# Side-chain substitutions in a minibinder against a Mut7-C RNase domain

The starting design is a helical, 92-residue minibinder that rests its second and third helices against a bacterial Mut7-C RNase domain-containing protein. Every complex described here is a computed model, and every binding outcome is a prediction rather than a measurement.

Target sequence: MKFAADRMLGKLARWLRLLGYDTIYFNEICNDQFLALAKEGRILLSRNTRLKDKVETERFLFIESDDFRAQLQEVFGKLALTPDPEKFFTRCILCNGALEPVEASNVIENVPDYVLTAHSKFSRCNRCRKVYWPGTHVTRSLDEIERLFATRKST

Starting design: MEEILKELDELEEQIKRVSKNKDAFQRNLRYLRFEQKLHRIHERVLENSKEEDEEVKKEFKEKALELIENGKDFPSQLEAVRVMKEFIKSQQ

Computed backbone of the complex, before any changes:
């Protein structure tokens, strides 16, 4: 499942990417170009009230909350999605590129020495080339995911 | 180092309990959290190590990281705990 988010949903888009979803985000996009992304099979996420009642596609979700936590719950609830931990941290939160494994020897110059002492598993975005490793941001993200999803699961 | 051993004992019990949880989402999420805890503890063990033989220290570091990062299951996490506990105890 793939998404497109308008400029009012930047933090939601970054979190969807963190959870492994292909999510296009634009700081600026005209309404016609945004709506055209639904024809490519993307679910449109928007808080734009001018679009809410005019859109005829089923691939449009109006986001009611202005809080990113509630927005995530809205998306997952309304689309009947379950987070997949195997997909967490597989996509670049900055540019939406795929993260690919890289050897520590190929990223020594991009990583602080103390990180190289504690980790040997690194990833690099295939688009913007940013290097990632499981640091404190991963721990904080997992804490947030657990608060949002772990106690709500129903079979 | 005694506090680290206590944390490893508690983590070991948590891993054993969670590995038996039939909720696949909860197991998989907790696996990722355990991986993060193991990374932090591994780092602390290395930072507080009194081991002077650099080859012994390197062997420990590489063995523990392999289990943490490439094991992909709870038995590998339990083995990482065991490896860290043995390294700590060897310096007491």
């Amino acid at each position: 499942m793939k998404f497109a988010a308008d400029r009012m949903l930047g933090k939601l888009a970054r979190w969807l990417r963190l959870l492994g979803y292909d999510t296009i985000y634009f700081n600026e996009i005209c309404n016609d170009q945004f709506l055209a992304l639904a024809k490519e099979g993307r679910i449109l996420l928007s808080r734009n009230t001018r679009l809410k009642d005019k859109v005829e596609t089923e691939r449009f979700l109006f986001i009611e909350s202005d809080d990113f936590r509630a927005q995530l719950q809205e998306v997952f609830g309304k689309l009947a999605l379950t987070p997949d931990p195997e997909k967490f941290f597989t996509r670049c939160i900055l540019c939406n590129g795929a993260l690919e494994p890289v050897e520590a020897s190929n990223v020594i110059e991009n990583v602080p020495d103390y990180v190289l002492t504690a980790h040997s598993k690194f990833s690099r975005c295939n688009r913007c080339r940013k290097v990632y490793w499981p640091g404190t941001h991963v721990t904080r993200s997992l804490d947030e995911i657990e608060r949002l999803f772990a106690t709500r699961k129903s079979t | 180092m005694e506090e680290i051993l206590k944390e490893l004992d508690e983590l070991e019990e948590q891993i054993k309990r969670v590995s038996k949880n039939k909720d696949a989402f909860q197991r998989n999420l907790r696996y990722l959290r355990f991986e993060q805890k193991l990374h932090r503890i591994h780092e602390r063990v290395l930072e507080n190590s009194k081991e002077e033989d650099e080859e012994v220290k390197k062997e420990f570091k590489e063995k523990a990281l392999e289990l943490i990062e490439n094991g992909k299951d709870f038995p590998s996490q339990l083995e990482a705990v065991r490896v860290m506990k043995e390294f700590i105890k060897s310096q007491q």

On binder helix 2, F25, N28 and L32 gather around target P85. Binder L29 lies against target E146, while binder R30 and R33 form salt bridges to the acidic patch of target D143 and E146. Farther along, binder Q36 meets target V138, and binder H39 meets target A118 and H119. From helix 3, binder K61, L65 and E69 line the target stretch from T117 to K121.

Each variant is made from, and compared with, the best design so far, called the reference.

## 1. H39->Y, R40->E and K57->W

Predicted binding with H39->Y, R40->E and K57->W improves. On binder helix 2, H39 hydrogen-bonds to target H119 and the A118 backbone. Tyrosine gives up those bonds but keeps the packing on H119 and extends it to target P134. Binder R40 only grazes target T136, and neither E40 nor either residue at position 57 makes a lasting contact. The larger ring is a plausible source of the gain, although its effect is not isolated. All three substitutions are carried forward.

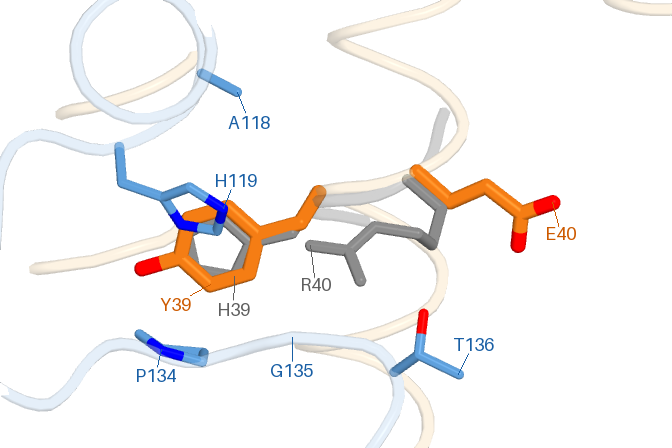
H39->Y and R40->E near target A118, H119, P134 and T136, with old side chains in gray, new ones in orange and target residues in blue. The close-ups each come from a single predicted structure, whose polar contacts are dashed; the text goes by what most predictions agree on, which may be fewer bonds.

## 2. Y39->S

Under Y39->S, predicted affinity for the target goes down sharply. Serine loses the tyrosine's packing on target P134 and only brushes H119. Elsewhere, binder F25 leaves target A150, and binder N70 loses a hydrogen bond to target K121. A small polar side chain appears unable to replace a ring that spans H119 and P134. The reference keeps Y39.

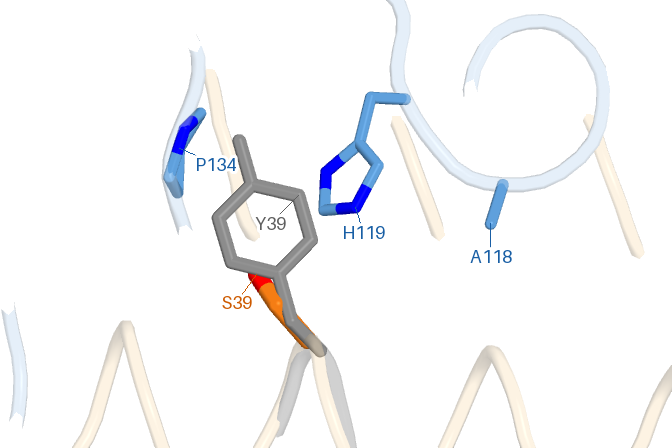
Y39->S beside target A118, H119 and P134.

## 3. L29->F

L29->F, when placed in the reference, favorably shifts modelled binding. Leucine at this helix 2 position packs only against target E146, whereas phenylalanine also reaches F88, L142, I145 and A150. The larger ring probably fills a mostly hydrophobic hollow. Binder Q26 and Q36 also gain hydrogen bonds to the target backbone at A150 and P134, respectively, although binder N70 loses its bond to target K121. This variant becomes the reference.

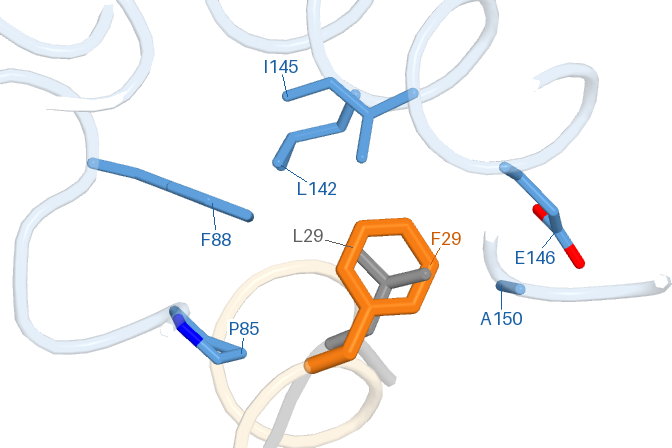
L29->F among target F88, L142, I145, E146 and A150.

## 4. Y39->F

Computed binding with Y39->F holds about level. Phenylalanine lies against target H119 and P134 just as tyrosine does, and binder N70 regains its hydrogen bond to target K121. Together with the serine result, this suggests that the ring matters at position 39 and the hydroxyl adds little. The reference is unchanged.

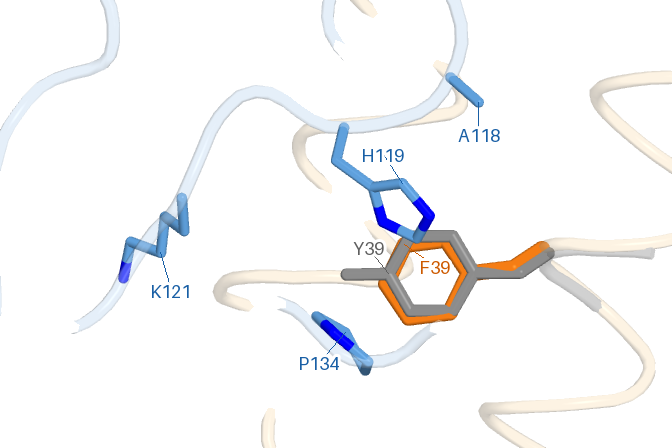
Y39->F with target A118, H119, K121 and P134.

## 5. E69->D

Under E69->D, expected affinity goes down. From binder helix 3, glutamate hydrogen-bonds to the side chain of target S120 and the backbone of S120 and K121. Aspartate retains part of this network but loses the bond to the S120 backbone, as well as the bond from its own backbone to K121. The charge is the same, so shorter reach is the likely cause. A new salt bridge between binder E35 and target K121 does not make up the difference, and E69 stays.

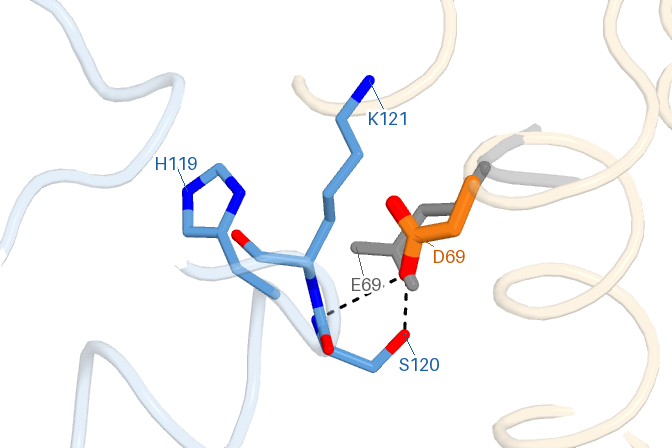
E69->D against target H119, S120 and K121.

## 6. Q26->Y, R30->H and E69->Q

Q26->Y, R30->H and E69->Q, when placed in the reference, shift predicted binding very unfavorably. In the reference, binder Q26 bonds to the backbone of target A150, binder R30 pairs with target E146, and binder E69 holds target S120 and K121. The variant cannot be placed reliably on the target, so its contacts are unknown. Removing charged partners from both helices may contribute, but no single substitution can be blamed. None is kept.

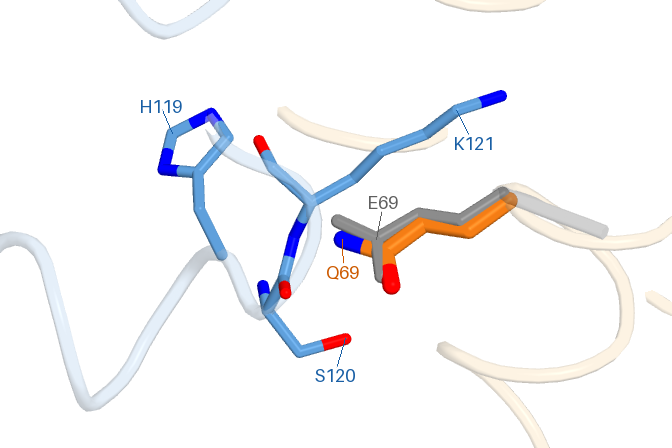
E69->Q near target H119, S120 and K121, with the variant laid onto the reference's pose.

## 7. R33->K

Modelled binding with R33->K improves. On binder helix 2, lysine preserves arginine's salt bridges to target D143 and E146 and its packing against L142, while no longer packing against D143. Binder Q26 loses its bond to target A150, and binder K72 comes near the like-charged target K121. These changes do not explain the gain, though the slimmer lysine may fit the acidic patch more easily. K33 is carried forward.

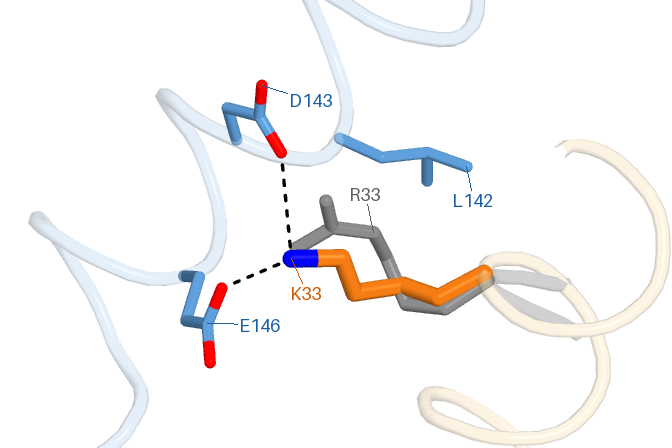
R33->K beside target L142, D143 and E146.

## 8. F29->L

Under F29->L, computed affinity goes down. The restored leucine touches target I145 and E146 but falls short of F88 and L142. Binder Q36 also loses its packing on target P134 and its hydrogen bonds to the P134 and G135 backbone. The reversal agrees with variant 3 and suggests that the ring both fills the hollow and helps seat the rest of helix 2. The reference retains F29.

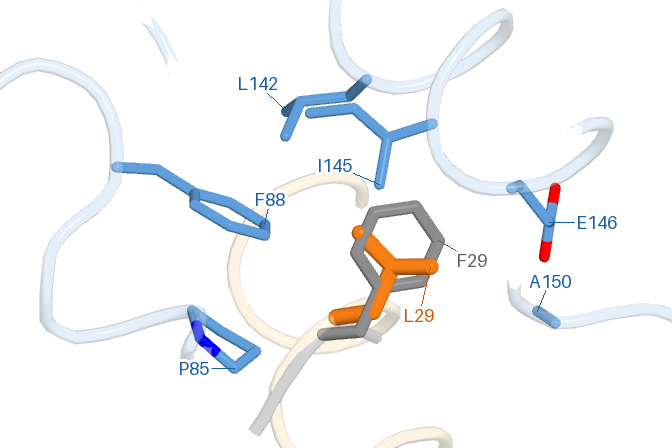
F29->L among target F88, L142, I145 and E146.

## 9. F25->I, Q26->E and K33->H

Placing F25->I, Q26->E and K33->H in the reference shifts expected binding strongly for the worse. Before the change, binder F25 covers target P83 and P85, binder Q26 skims target A150, and binder K33 bridges target D143 and E146. The variant yields no trustworthy bound arrangement. A mostly neutral histidine probably serves the acidic patch poorly, and isoleucine may cover the prolines less well, but these effects cannot be separated. The variant is set aside.

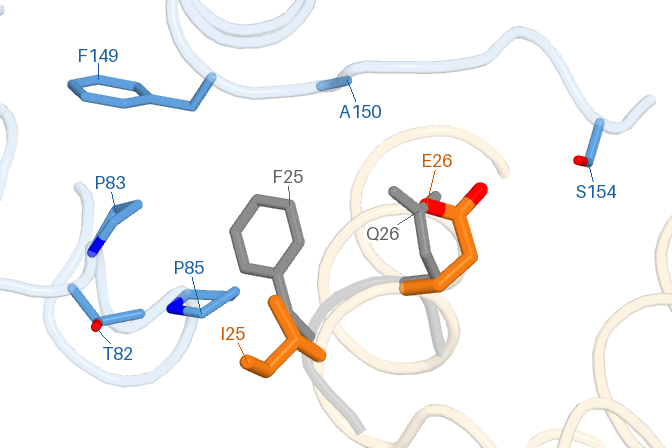
F25->I and Q26->E near target P83, P85, F149 and A150, with the variant superimposed on the reference's pose.

## 10. R17->E, E43->S and L65->V

Predicted binding with R17->E, E43->S and L65->V worsens. Position 17, on binder helix 1, has no lasting target contact with either residue, and E43->S removes only a glancing contact with target A118. The clearest change is on helix 3, where leucine packs against target A118 and H119 but the shorter valine only grazes T117 through S120. Looser packing there is a likely cause, although it is not tested alone. The reference stands.

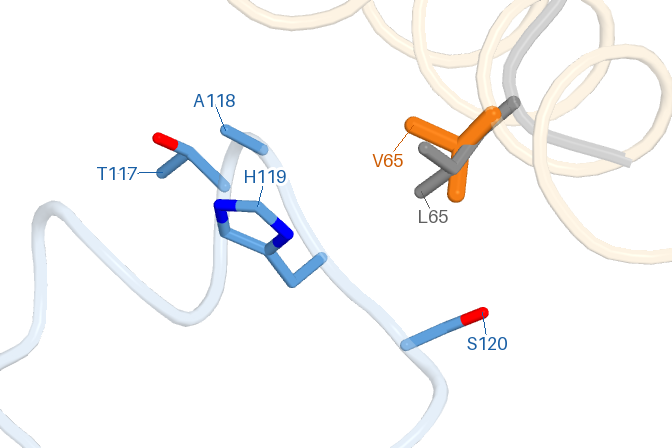
L65->V facing target T117, A118, H119 and S120.

## 11. K33->Y

Under K33->Y, modelled affinity falls steeply. Lysine lays its aliphatic stem on target L142 and offers its charge to D143 and E146. With tyrosine, the binder's position on the target is too uncertain to assign contacts. A neutral ring cannot form those salt bridges and may also be too bulky for the site. K33 remains.

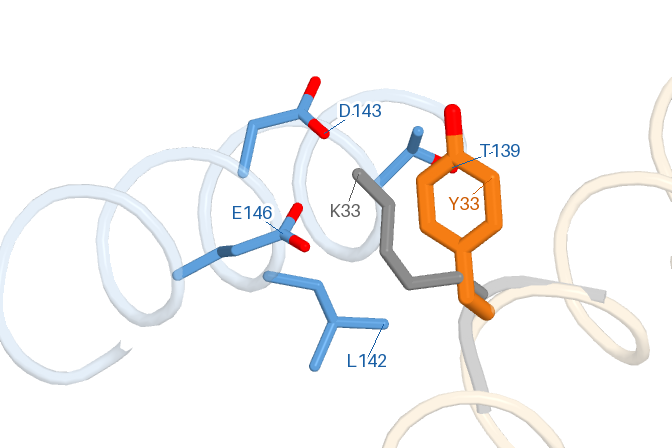
K33->Y with target T139, L142, D143 and E146.

## 12. H42->F

H42->F, when placed in the reference, leaves computed binding about where it was. Histidine at this helix 2 position makes no persistent contact, whereas phenylalanine reaches target A118. Touching a small alanine that binder L65 already contacts may bury too little extra surface to matter. The substitution is not adopted.

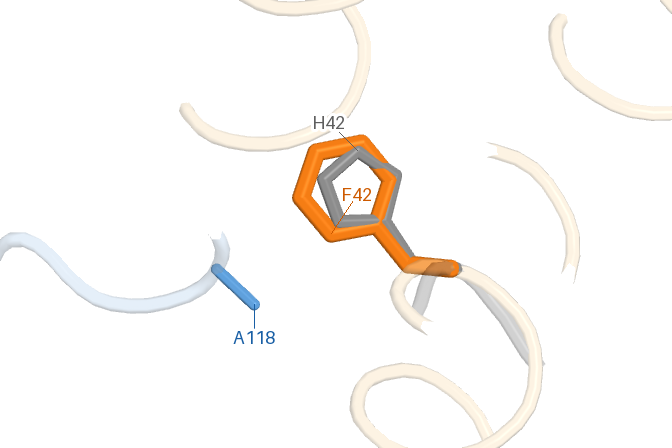
H42->F next to target A118.

## 13. Y39->F, L65->I and N70->L

Expected binding with Y39->F, L65->I and N70->L worsens greatly. Binder F39 keeps the packing on target H119 and P134, and this substitution alone is neutral in variant 4, which points toward the helix 3 changes. Binder I65 keeps target A118 but loses H119, and binder L70 lacks asparagine's faint contact with target K121. The backbone of binder E69 also loses its bond to K121. As in variant 10, a beta-branched residue may fit position 65 poorly, but N70->L could share the responsibility. None is carried forward.

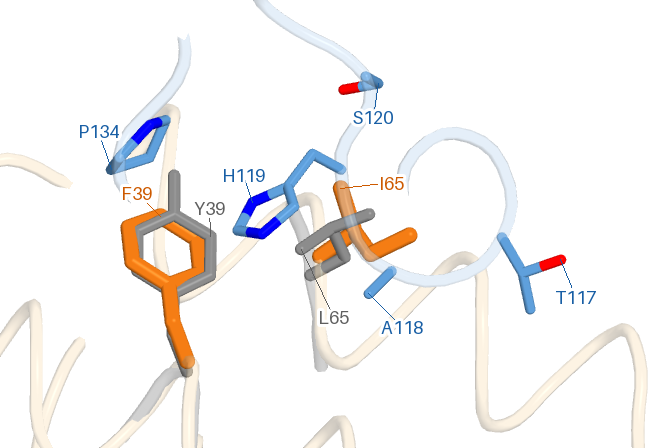
Y39->F and L65->I around target A118, H119, S120 and P134.

## 14. R30->Y

Under R30->Y, predicted affinity holds roughly steady. The salt bridge from binder helix 2 to target E146 at this position becomes a hydrogen bond, and the ring packs against E146 and A150. Binder Q26 also regains its bond to the backbone of target A150. These contacts seem to offset the lost charge pair. The reference keeps R30.

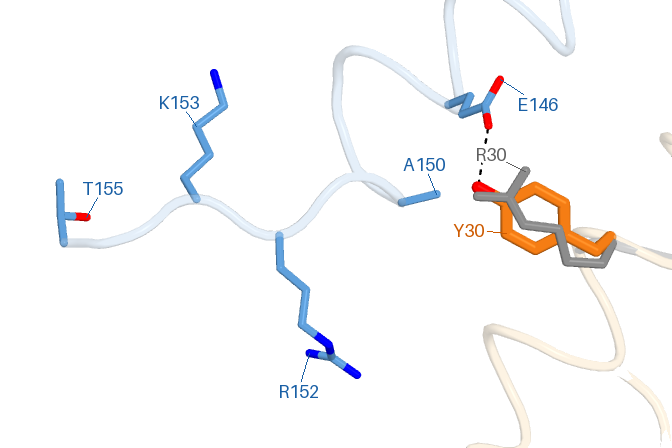
R30->Y near target E146, A150, R152 and K153.

## 15. R17->M, Q36->R and E69->K

Introduced into the reference, R17->M, Q36->R and E69->K cause a large unfavorable shift in modelled binding. Binder position 17 stays out of contact, and binder R36 preserves glutamine's hydrogen bonds to target P134, G135 and T139. Binder K69, however, loses the glutamate's whole hydrogen-bond network and merely rests on target S120. Binder Y39 also leaves target H119 and P134, and binder K61 leaves target T117.

New contacts, including a salt bridge from binder E35 to target K121, do not compensate. Charge reversal beside K121 is the most plausible cause, consistent with the sensitivity of position 69 in variant 5, though Q36->R may contribute. The reference is unchanged.

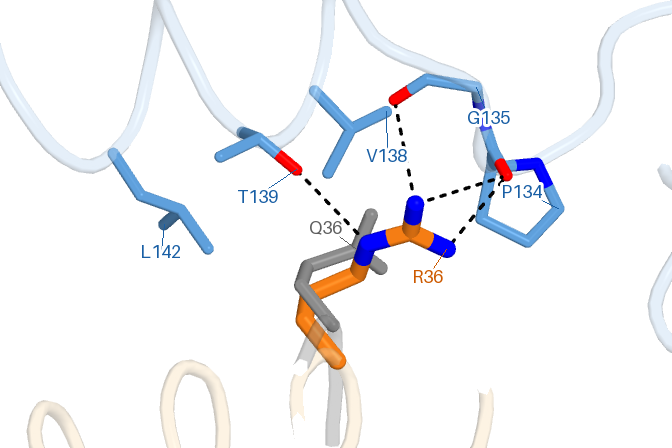
Q36->R alongside target P134, G135, V138 and T139.

## 16. F29->M

Computed binding with F29->M worsens severely. Methionine touches the same target residues as phenylalanine, namely F88, L142, I145 and E146, yet binder Q36 loses its hold on target P134 and G135, as it does with leucine. A flexible chain may reach the walls of the hollow without filling it as a rigid ring does. The contacts do not explain why the penalty exceeds that of leucine. F29 stays.

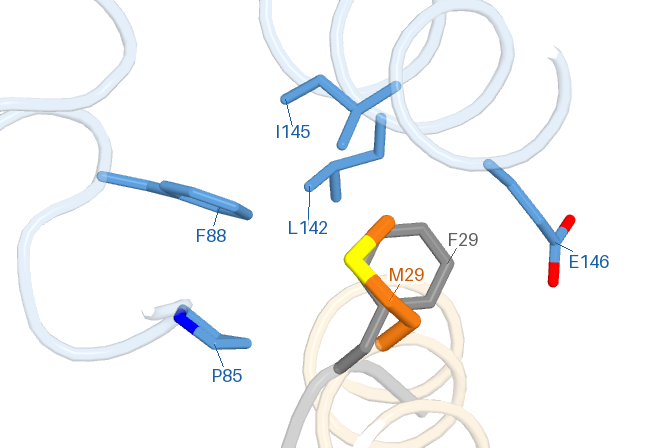
F29->M among target P85, F88, L142, I145 and E146.

## 17. R30->E

Under R30->E, expected affinity goes down. A salt bridge to target E146 gives way to neighboring negative charges, and binder K33 loses its bridge to target D143. Because neutral tyrosine is tolerated at position 30, repulsion is a likelier explanation than the loss of positive charge alone. The reference retains R30.

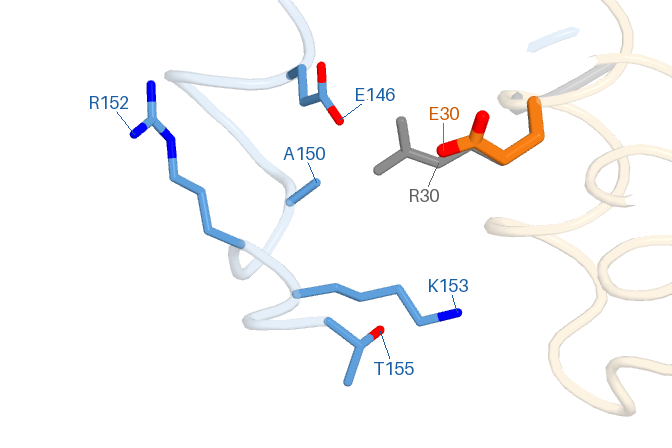
R30->E near target E146, A150, R152 and K153.

## The final design and what the target favors

The best design overall is variant 7, which carries L29->F, R33->K, H39->Y, R40->E and K57->W. It is predicted to bind far better than the starting design, and its interface is modelled with confidence.

Final design: MEEILKELDELEEQIKRVSKNKDAFQRNFRYLKFEQKLYEIHERVLENSKEEDEEVWKEFKEKALELIENGKDFPSQLEAVRVMKEFIKSQQ

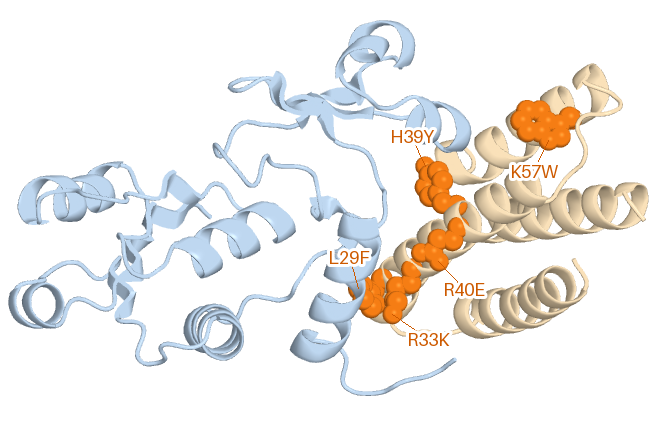
The whole final complex, with the target in pale blue, the binder in pale orange and the side chains that differ from the start as orange spheres.

On binder helix 2, the predictions favor phenylalanine at position 29, against target F88, L142 and I145, and either tyrosine or phenylalanine at position 39, across target H119 and P134. Between them, they favor a positive charge at position 33 for target D143 and E146, with lysine ahead of arginine. On helix 3, they favor glutamate at position 69 to hydrogen-bond with target S120 and K121. Leucine also appears preferable at position 65, although that evidence comes only from combined substitutions. Binder F25 and Q36 add proline packing and backbone hydrogen bonds, respectively, but neither is tested alone.

The models leave some freedom at binder position 30, which accepts arginine or tyrosine, and at position 42, which accepts histidine or phenylalanine. They disfavor leucine or methionine at 29, an acid at 30, tyrosine at 33, serine at 39, and a shortened or, less certainly, positively charged side chain at 69.